# A minibinder against a bacterial GNAT family N-acetyltransferase

Target sequence: MKQYRIDELRPKDHEEIKAYFEERFGSSQMEGVYWIPLDPDLLDEVQAAHAECQPFYFAVVLQPTTISFEFLIRTRNRVRCDCIRYANDAQRDSIIHFADSIFETLKILT

Starting binder: QRKYYLINSKKAAKELFKIYFKKLIKKIKKLGKNNLKKIKALIIEFHLFFIPIIPIDKELEEDEIIEVDANRQ

The two are predicted to dock like this:
């Protein structure tokens, strides 16, 4: 899996991040897994053409001491499709920015 | 202190699968036969997450883990 991972979360950091995601994205059936909508303006040509598969998402996996932001662009409507693919450069940069902005918003500093 | 990584790993999906499969089995056992609708929803979510990874990660090259700065651009 291609992903952006942030390690060494303290228990307080984990609690704050979990509350942030639960409030904004709800609870998922898989504990610590959150499906984040990808900005429709960032869809690639294949994804934009596949209206039946929209909206598209990337996953965030929160574990006790780590958080991982996947670069796999997903749909909830298919398990196999040409539109399911790793983020291009613009999409990847958007995911990294999303991750970094959460830490800035929550005042979780190094 | 805190470390940031760009990860390209075939092993990462397998490790995550082991964790979440064990959690899935425990939750199904806890819910029991009177919760078939909830059990179906859990299984569907598990498949939506893991099945797409299989064909995509077969095309990945060797594992690569790169430590990056907090302000990676």
């Amino acid at each position: 899996m291609k992903q952006y991972r942030i390690d060494e979360l303290r228990p307080k950091d984990h609690e704050e991040i979990k509350a942030y995601f639960e409030e904004r994205f709800g609870s998922s059936q898989m504990e610590g897994v959150y499906w984040i909508p990808l900005d429709p303006d960032l869809l690639d040509e294949v994804q934009a053409a596949h209206a039946e598969c929209q909206p598209f998402y990337f996953a965030v996996v929160l574990q006790p001491t780590t958080i991982s932001f996947e670069f796999l662009i997903r749909t909830r409507n298919r398990v196999r499709c040409d539109c399911i693919r790793y983020a291009n450069d613009a999409q990847r940069d958007s995911i990294i920015h999303f991750a970094d902005s959460i830490f800035e918003t929550l005042k979780i500093l190094t | 202190q805190r470390k940031y990584y760009l990860i390209n790993s075939k092993k990462a999906a397998k490790e995550l699968f082991k964790i979440y499969f064990k959690k899935l089995i425990k939750k199904i056992k806890k819910l029991g036969k009177n919760n078939l609708k909830k059990i179906k929803a859990l299984i569907i979510e598990f498949h939506l997450f893991f099945i797409p990874i299989i064909p995509i990660d077969k095309e990945l090259e060797e594992d690569e883990i790169i430590e990056v700065d907090a302000n990676r651009q």

All structures and outcomes here are computed predictions, and none has been confirmed by experiment.

## Helix 2 and the neighbouring strand and loops

Step 1 changes the starting binder by S9→V and F49→N, and the modelled interface deteriorates sharply. Originally, binder S9 pairs its backbone with target M1, while F49, in helix 2, rests against target M30, V33, A59, V61 and R74. The variant cannot be placed reliably, so its contacts are unknown. A small polar amide probably suits this largely hydrophobic patch poorly, though S9→V may contribute. The starting binder remains the working design.

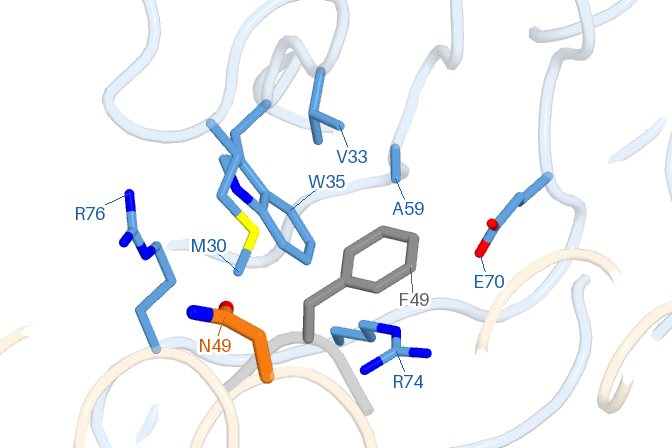
F49→N beside target M30, V33, W35 and R74, with the old side chain gray, the new one orange and target residues blue. Here and below, any dashes link polar atoms that lie close in one sampled model; only those that persist from model to model count as bonds in the text.

With P55→M and L60→F in step 2, the modelled interface holds level. Methionine in helix 2 lies against target R80, as proline did. In the following loop, phenylalanine fails to keep leucine's contact with target K2. The larger side chains bring no net benefit, and neither is kept.

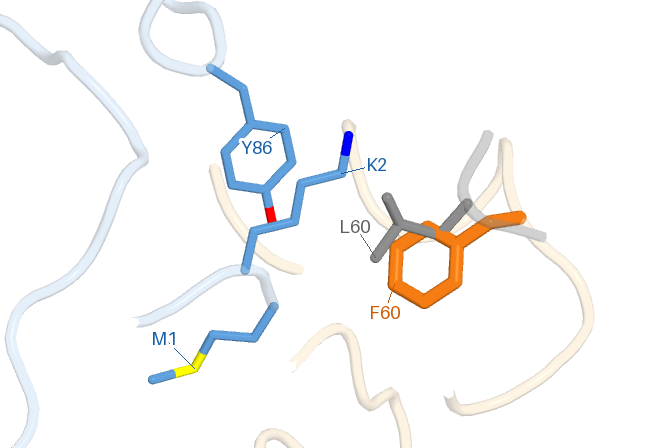
L60→F with target M1, K2 and Y86.

Step 3 combines F50→I, L60→V and R72→Y, and the modelled interface deteriorates. Binder position 50, in helix 2, loses target M30, and position 60 loses target K2. Loop residue R72 only grazed target I96 and D100, and tyrosine finds no stable partner. Binder F49 also slips off target R74. The cost may be shared among these losses, and all three changes are dropped.

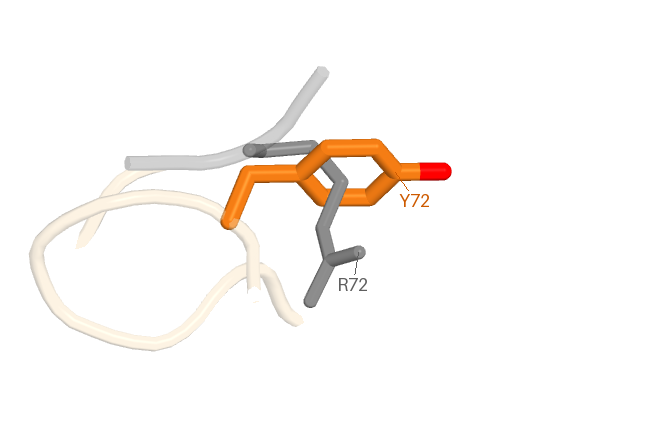
R72→Y, with the old binder overlaid on the new pose and no target residue near enough to draw.

The modelled interface improves in step 4, with P55→E and I56→A in helix 2. Glutamate keeps proline's contact with target R80 and adds a salt bridge to it. Alanine, though smaller than isoleucine, still reaches target L72 and Y86, and binder I53 gains target E70. Charge pairing, removal of a helical proline or an easier fit could each help. Both changes enter the working design.

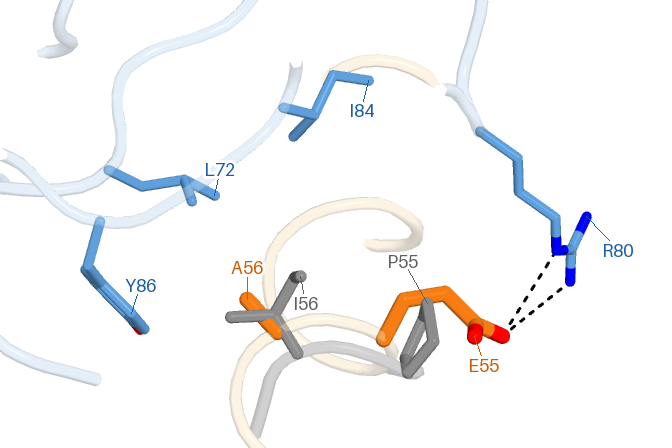
P55→E and I56→A among target L72, R80, I84 and Y86.

## Helix contacts and the chain ends

Step 5, Y20→M with L42→I and E55→I, leaves the modelled interface about the same. In helix 1, methionine retains target M30 but gives up tyrosine's contact with V33 and its hydrogen bond to the E31 backbone. Binder position 42 still touches target Q29, and I55 meets target R80 without a salt bridge. Those polar bonds appear dispensable, unless a new contact between binder F46 and target M30 compensates. Nothing is carried forward.

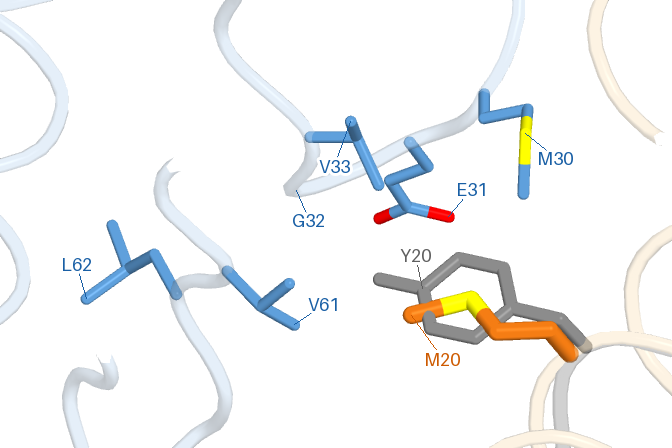
Y20→M near target M30, E31, V33 and V61.

Step 6 brings R2→P, L42→E and A70→P, and the modelled interface improves. Near the binder's N-terminus, R2 lay against target I6, F103 and T110, with a salt bridge to D13 but also a like charge, R10, nearby. Proline only skims this area, while neighbouring binder K3 gains target E8. Binder E42 keeps target Q29, and P70, in a loop, now brushes target Y4 and D100. Relieved repulsion or stiffer loops might explain the gain, but the contacts do not settle it. The working design takes all three changes.

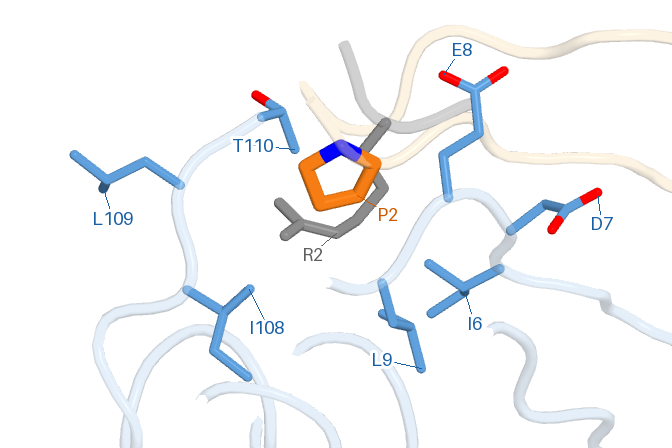
R2→P beside target I6, D7, E8, I108 and T110.

After A13→L and L48→Q in step 7, the modelled interface is essentially unchanged. Leucine in helix 1 touches target M1, as alanine did. In helix 2, glutamine settles against target V79, which leucine barely reached, but binder F49 loses target V61. Gains and losses may cancel, and the pair is set aside.

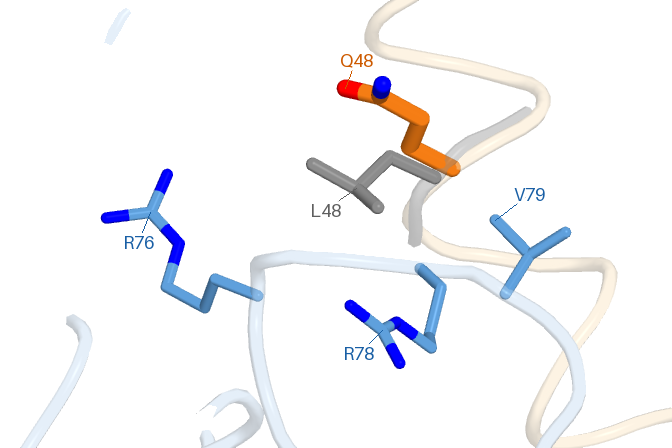
L48→Q with target R76, R78 and V79.

## The hydrophobic patch and the paired strand

Step 8 tries E42→Q and F49→G, and the modelled interface deteriorates steeply. Binder Q42 hydrogen-bonds to the backbone of target Q29. Glycine keeps the backbone hydrogen bond to target R74 but has no side chain to cover M30, V33, W35 and V61. Helix 1 also loses its links to target M1 and E31. An uncovered hydrophobic patch is the likely cause, perhaps compounded by glycine loosening helix 2. Both changes are discarded.

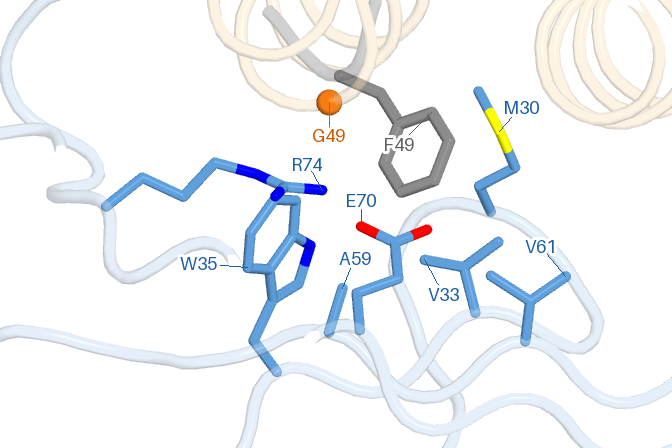
F49→G facing target M30, V33, W35, V61 and R74.

The modelled interface deteriorates in step 9, with L6→G and A56→W. In the binder's strand, glycine trades leucine's packing against target Y4 and F71 for a backbone hydrogen bond to Q3, and binder K3 comes unpaired from target D7. Tryptophan keeps target L72 and Y86, adding R85 and a hydrogen bond to the I84 backbone. A disturbed strand may outweigh these additions, although tryptophan's bulk could also be at fault. The working design stays as it is.

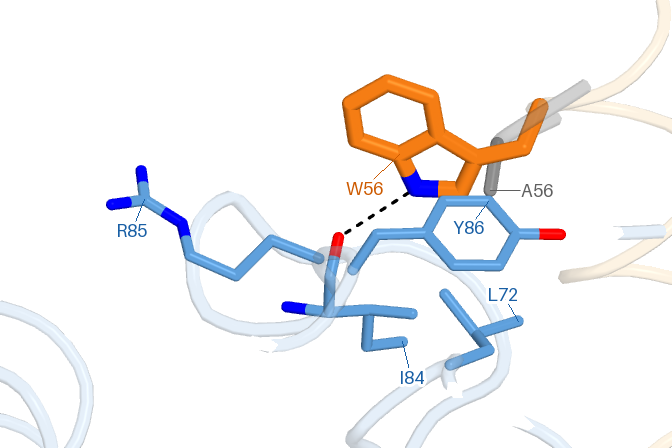
A56→W against target L72, I84, R85 and Y86.

Step 10 introduces Y4→N and K10→E, and the modelled interface deteriorates. Asparagine in the binder's strand still touches target Y4 and I6, and adds a hydrogen bond to that tyrosine. Binder position 10, in helix 1, only grazes target M1 with either charge. The contacts offer no clear explanation, though an amide buries less nonpolar surface than a ring. Neither change is retained.

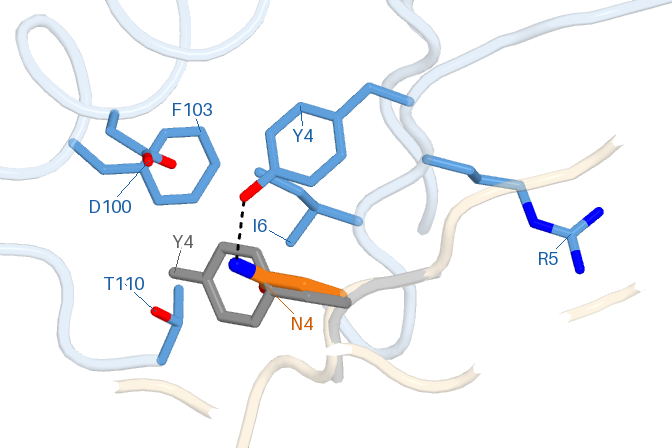
Y4→N near target Y4, I6 and F103.

## The N-terminal loop and the helix side chains

With P2→R and E59→D in step 11, the modelled interface deteriorates. The restored arginine regains target I6, F103, T110 and the D13 salt bridge, while binder K3 loses target E8. Neither acid at binder position 59, in helix 2, makes a lasting contact. Together with step 6, this suggests that proline suits position 2 better despite touching less, though neither step isolates it. The working design keeps P2 and E59.

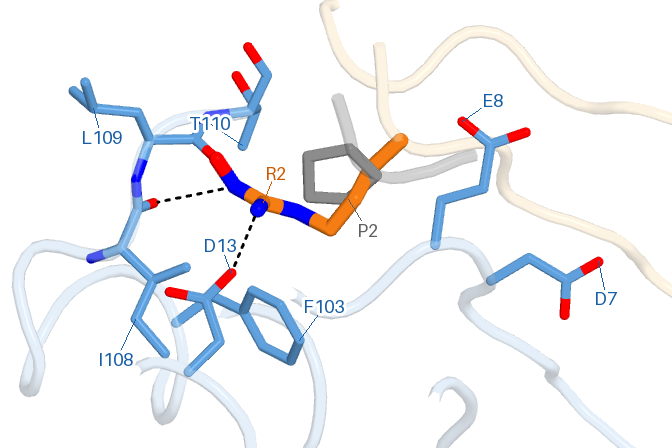
P2→R with target E8, D13, F103, I108, L109 and T110.

Step 12 pairs K23→R with F49→L and makes little difference to the modelled interface. In helix 1, arginine replaces lysine's salt bridge to target E31 with a hydrogen bond to its backbone. Leucine no longer packs against target V61 or R74 but still covers M30, V33 and W35. A sizeable hydrophobic side chain thus seems sufficient here, even without a ring. The changes are not adopted.

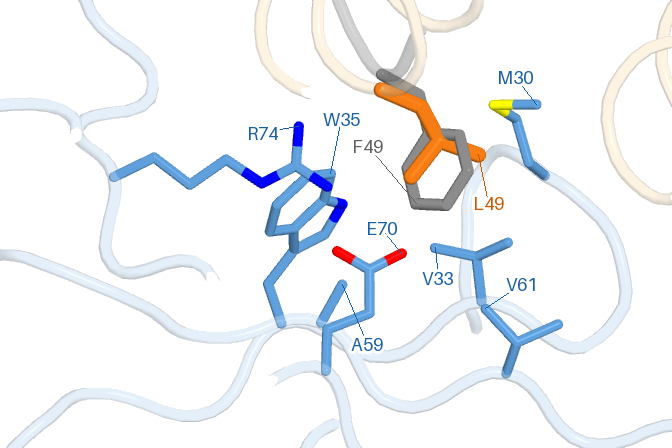
F49→L against target M30, V33 and W35.

Q1→R and E55→Q, in step 13, leave the modelled interface much as it was. The binder's first residue only brushes target E8 and T110 in either form. Glutamine at 55 loses the salt bridge and hardly reaches target R80. As in step 5, removing this charge pair has no evident cost, so it may not explain the gain in step 4. Neither change goes forward.

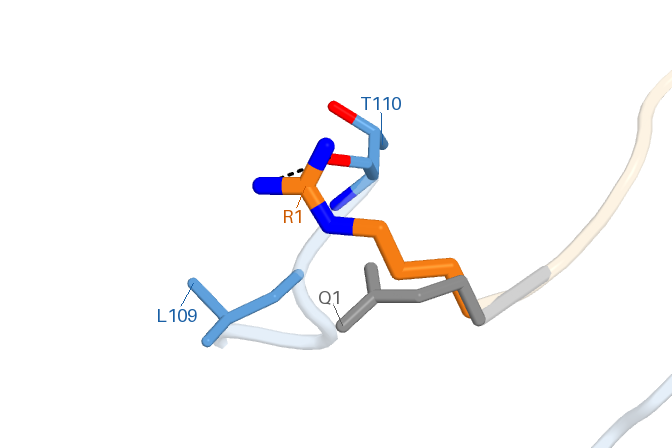
Q1→R beside target L109 and T110.

## Along helix 2 and the strand

Step 14 makes L48→Q and L60→I, and the modelled interface improves. Binder Q48 again settles against target V79. Isoleucine keeps leucine's contact with target K2 and adds M1, while binder E59 now forms a salt bridge with K2 and leans on target Y86. Since L48→Q brought no net gain alongside A13→L, a closer fit around position 60 is a plausible cause. Both changes join the working design.

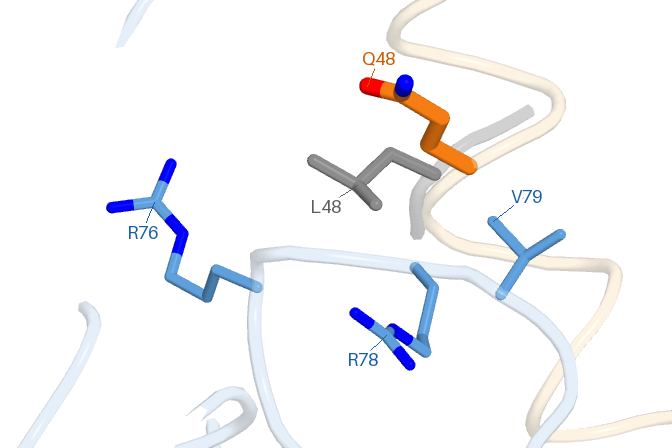
L48→Q near target R76, R78 and V79.

The modelled interface deteriorates severely in step 15, with N8→W and F49→D. Tryptophan in the binder's strand touches target K2, as asparagine did. Aspartate keeps target W35 and gains a salt bridge to R76, but abandons M30, V33 and A59. Helix 1 loses contacts with target M1 and E31. The charge pair probably cannot repay the lost hydrophobic packing, and both changes are dropped.

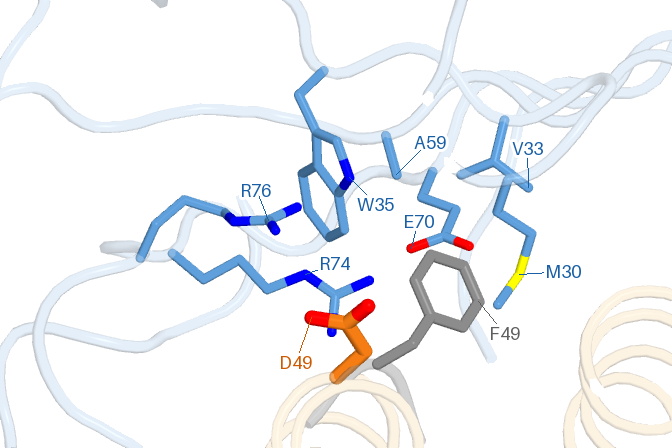
F49→D among target M30, V33, W35, A59 and R76.

Step 16 makes Y4→F and E45→D, and the modelled interface neither improves nor deteriorates appreciably. Phenylalanine keeps target Y4 and I6 and also reaches F103 and L109, suggesting that the binder's tyrosine hydroxyl is unnecessary. The shorter acid in helix 2 keeps target Q29 but loses M30. The working design is unchanged.

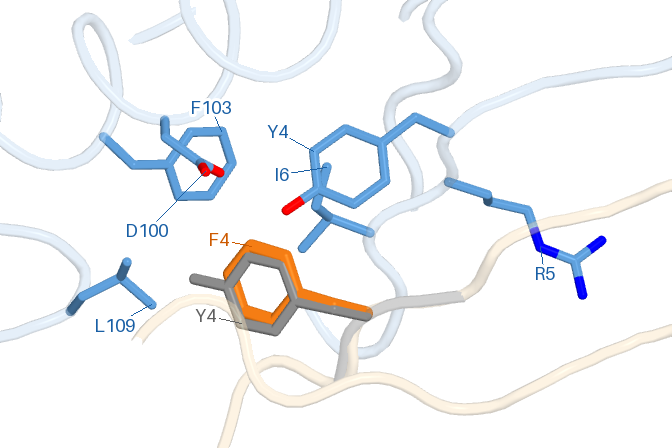
Y4→F with target Y4, I6, F103 and L109.

## The complex as a whole

The best design is that of step 14, carrying R2→P, L42→E, L48→Q, P55→E, I56→A, L60→I and A70→P. Its interface is modelled with confidence and greatly improves on the start.

Final binder: QPKYYLINSKKAAKELFKIYFKKLIKKIKKLGKNNLKKIKAEIIEFHQFFIPIIEADKEIEEDEIIEVDPNRQ

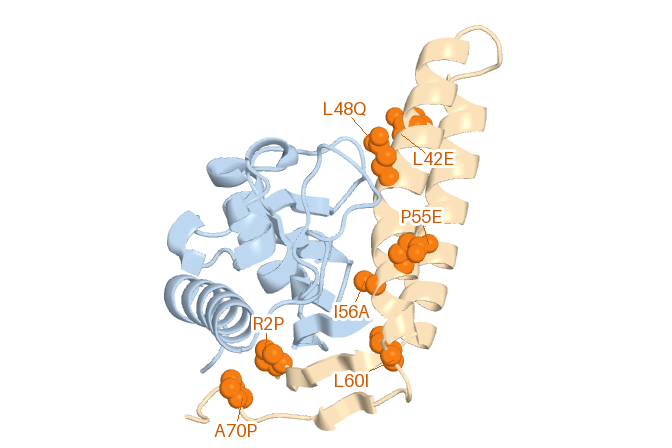
The final complex, with the target pale blue, the binder pale orange and side chains that differ from the start as orange spheres.

Changes always came in groups, so preferences at single positions are inferred. Most clearly, the predictions favor a large hydrophobic residue at binder position 49, phenylalanine or leucine, over target M30, V33 and W35. Every variant with asparagine, glycine or aspartate there fares far worse.

They also favor an intact binder strand from position 3 to 9, paired with target M1, Q3, R5 and D7. An aromatic ring at 4 and leucine at 6 suit the target's Y4, I6 and F71, while asparagine and glycine, respectively, look best avoided. On helix 1, binder L16 and Y20 extend the hydrophobic cover to target V61, although methionine at 20 appears tolerated.

Elsewhere, the favored binder has proline rather than arginine at 2, alanine at 56 against target L72 and Y86, and isoleucine at 60 against target M1 and K2. Glutamate at 55 complements target R80 but seems optional. Added bulk or an extra salt bridge is a poor guide to predicted binding if it comes at the expense of the paired strand or the hydrophobic patch.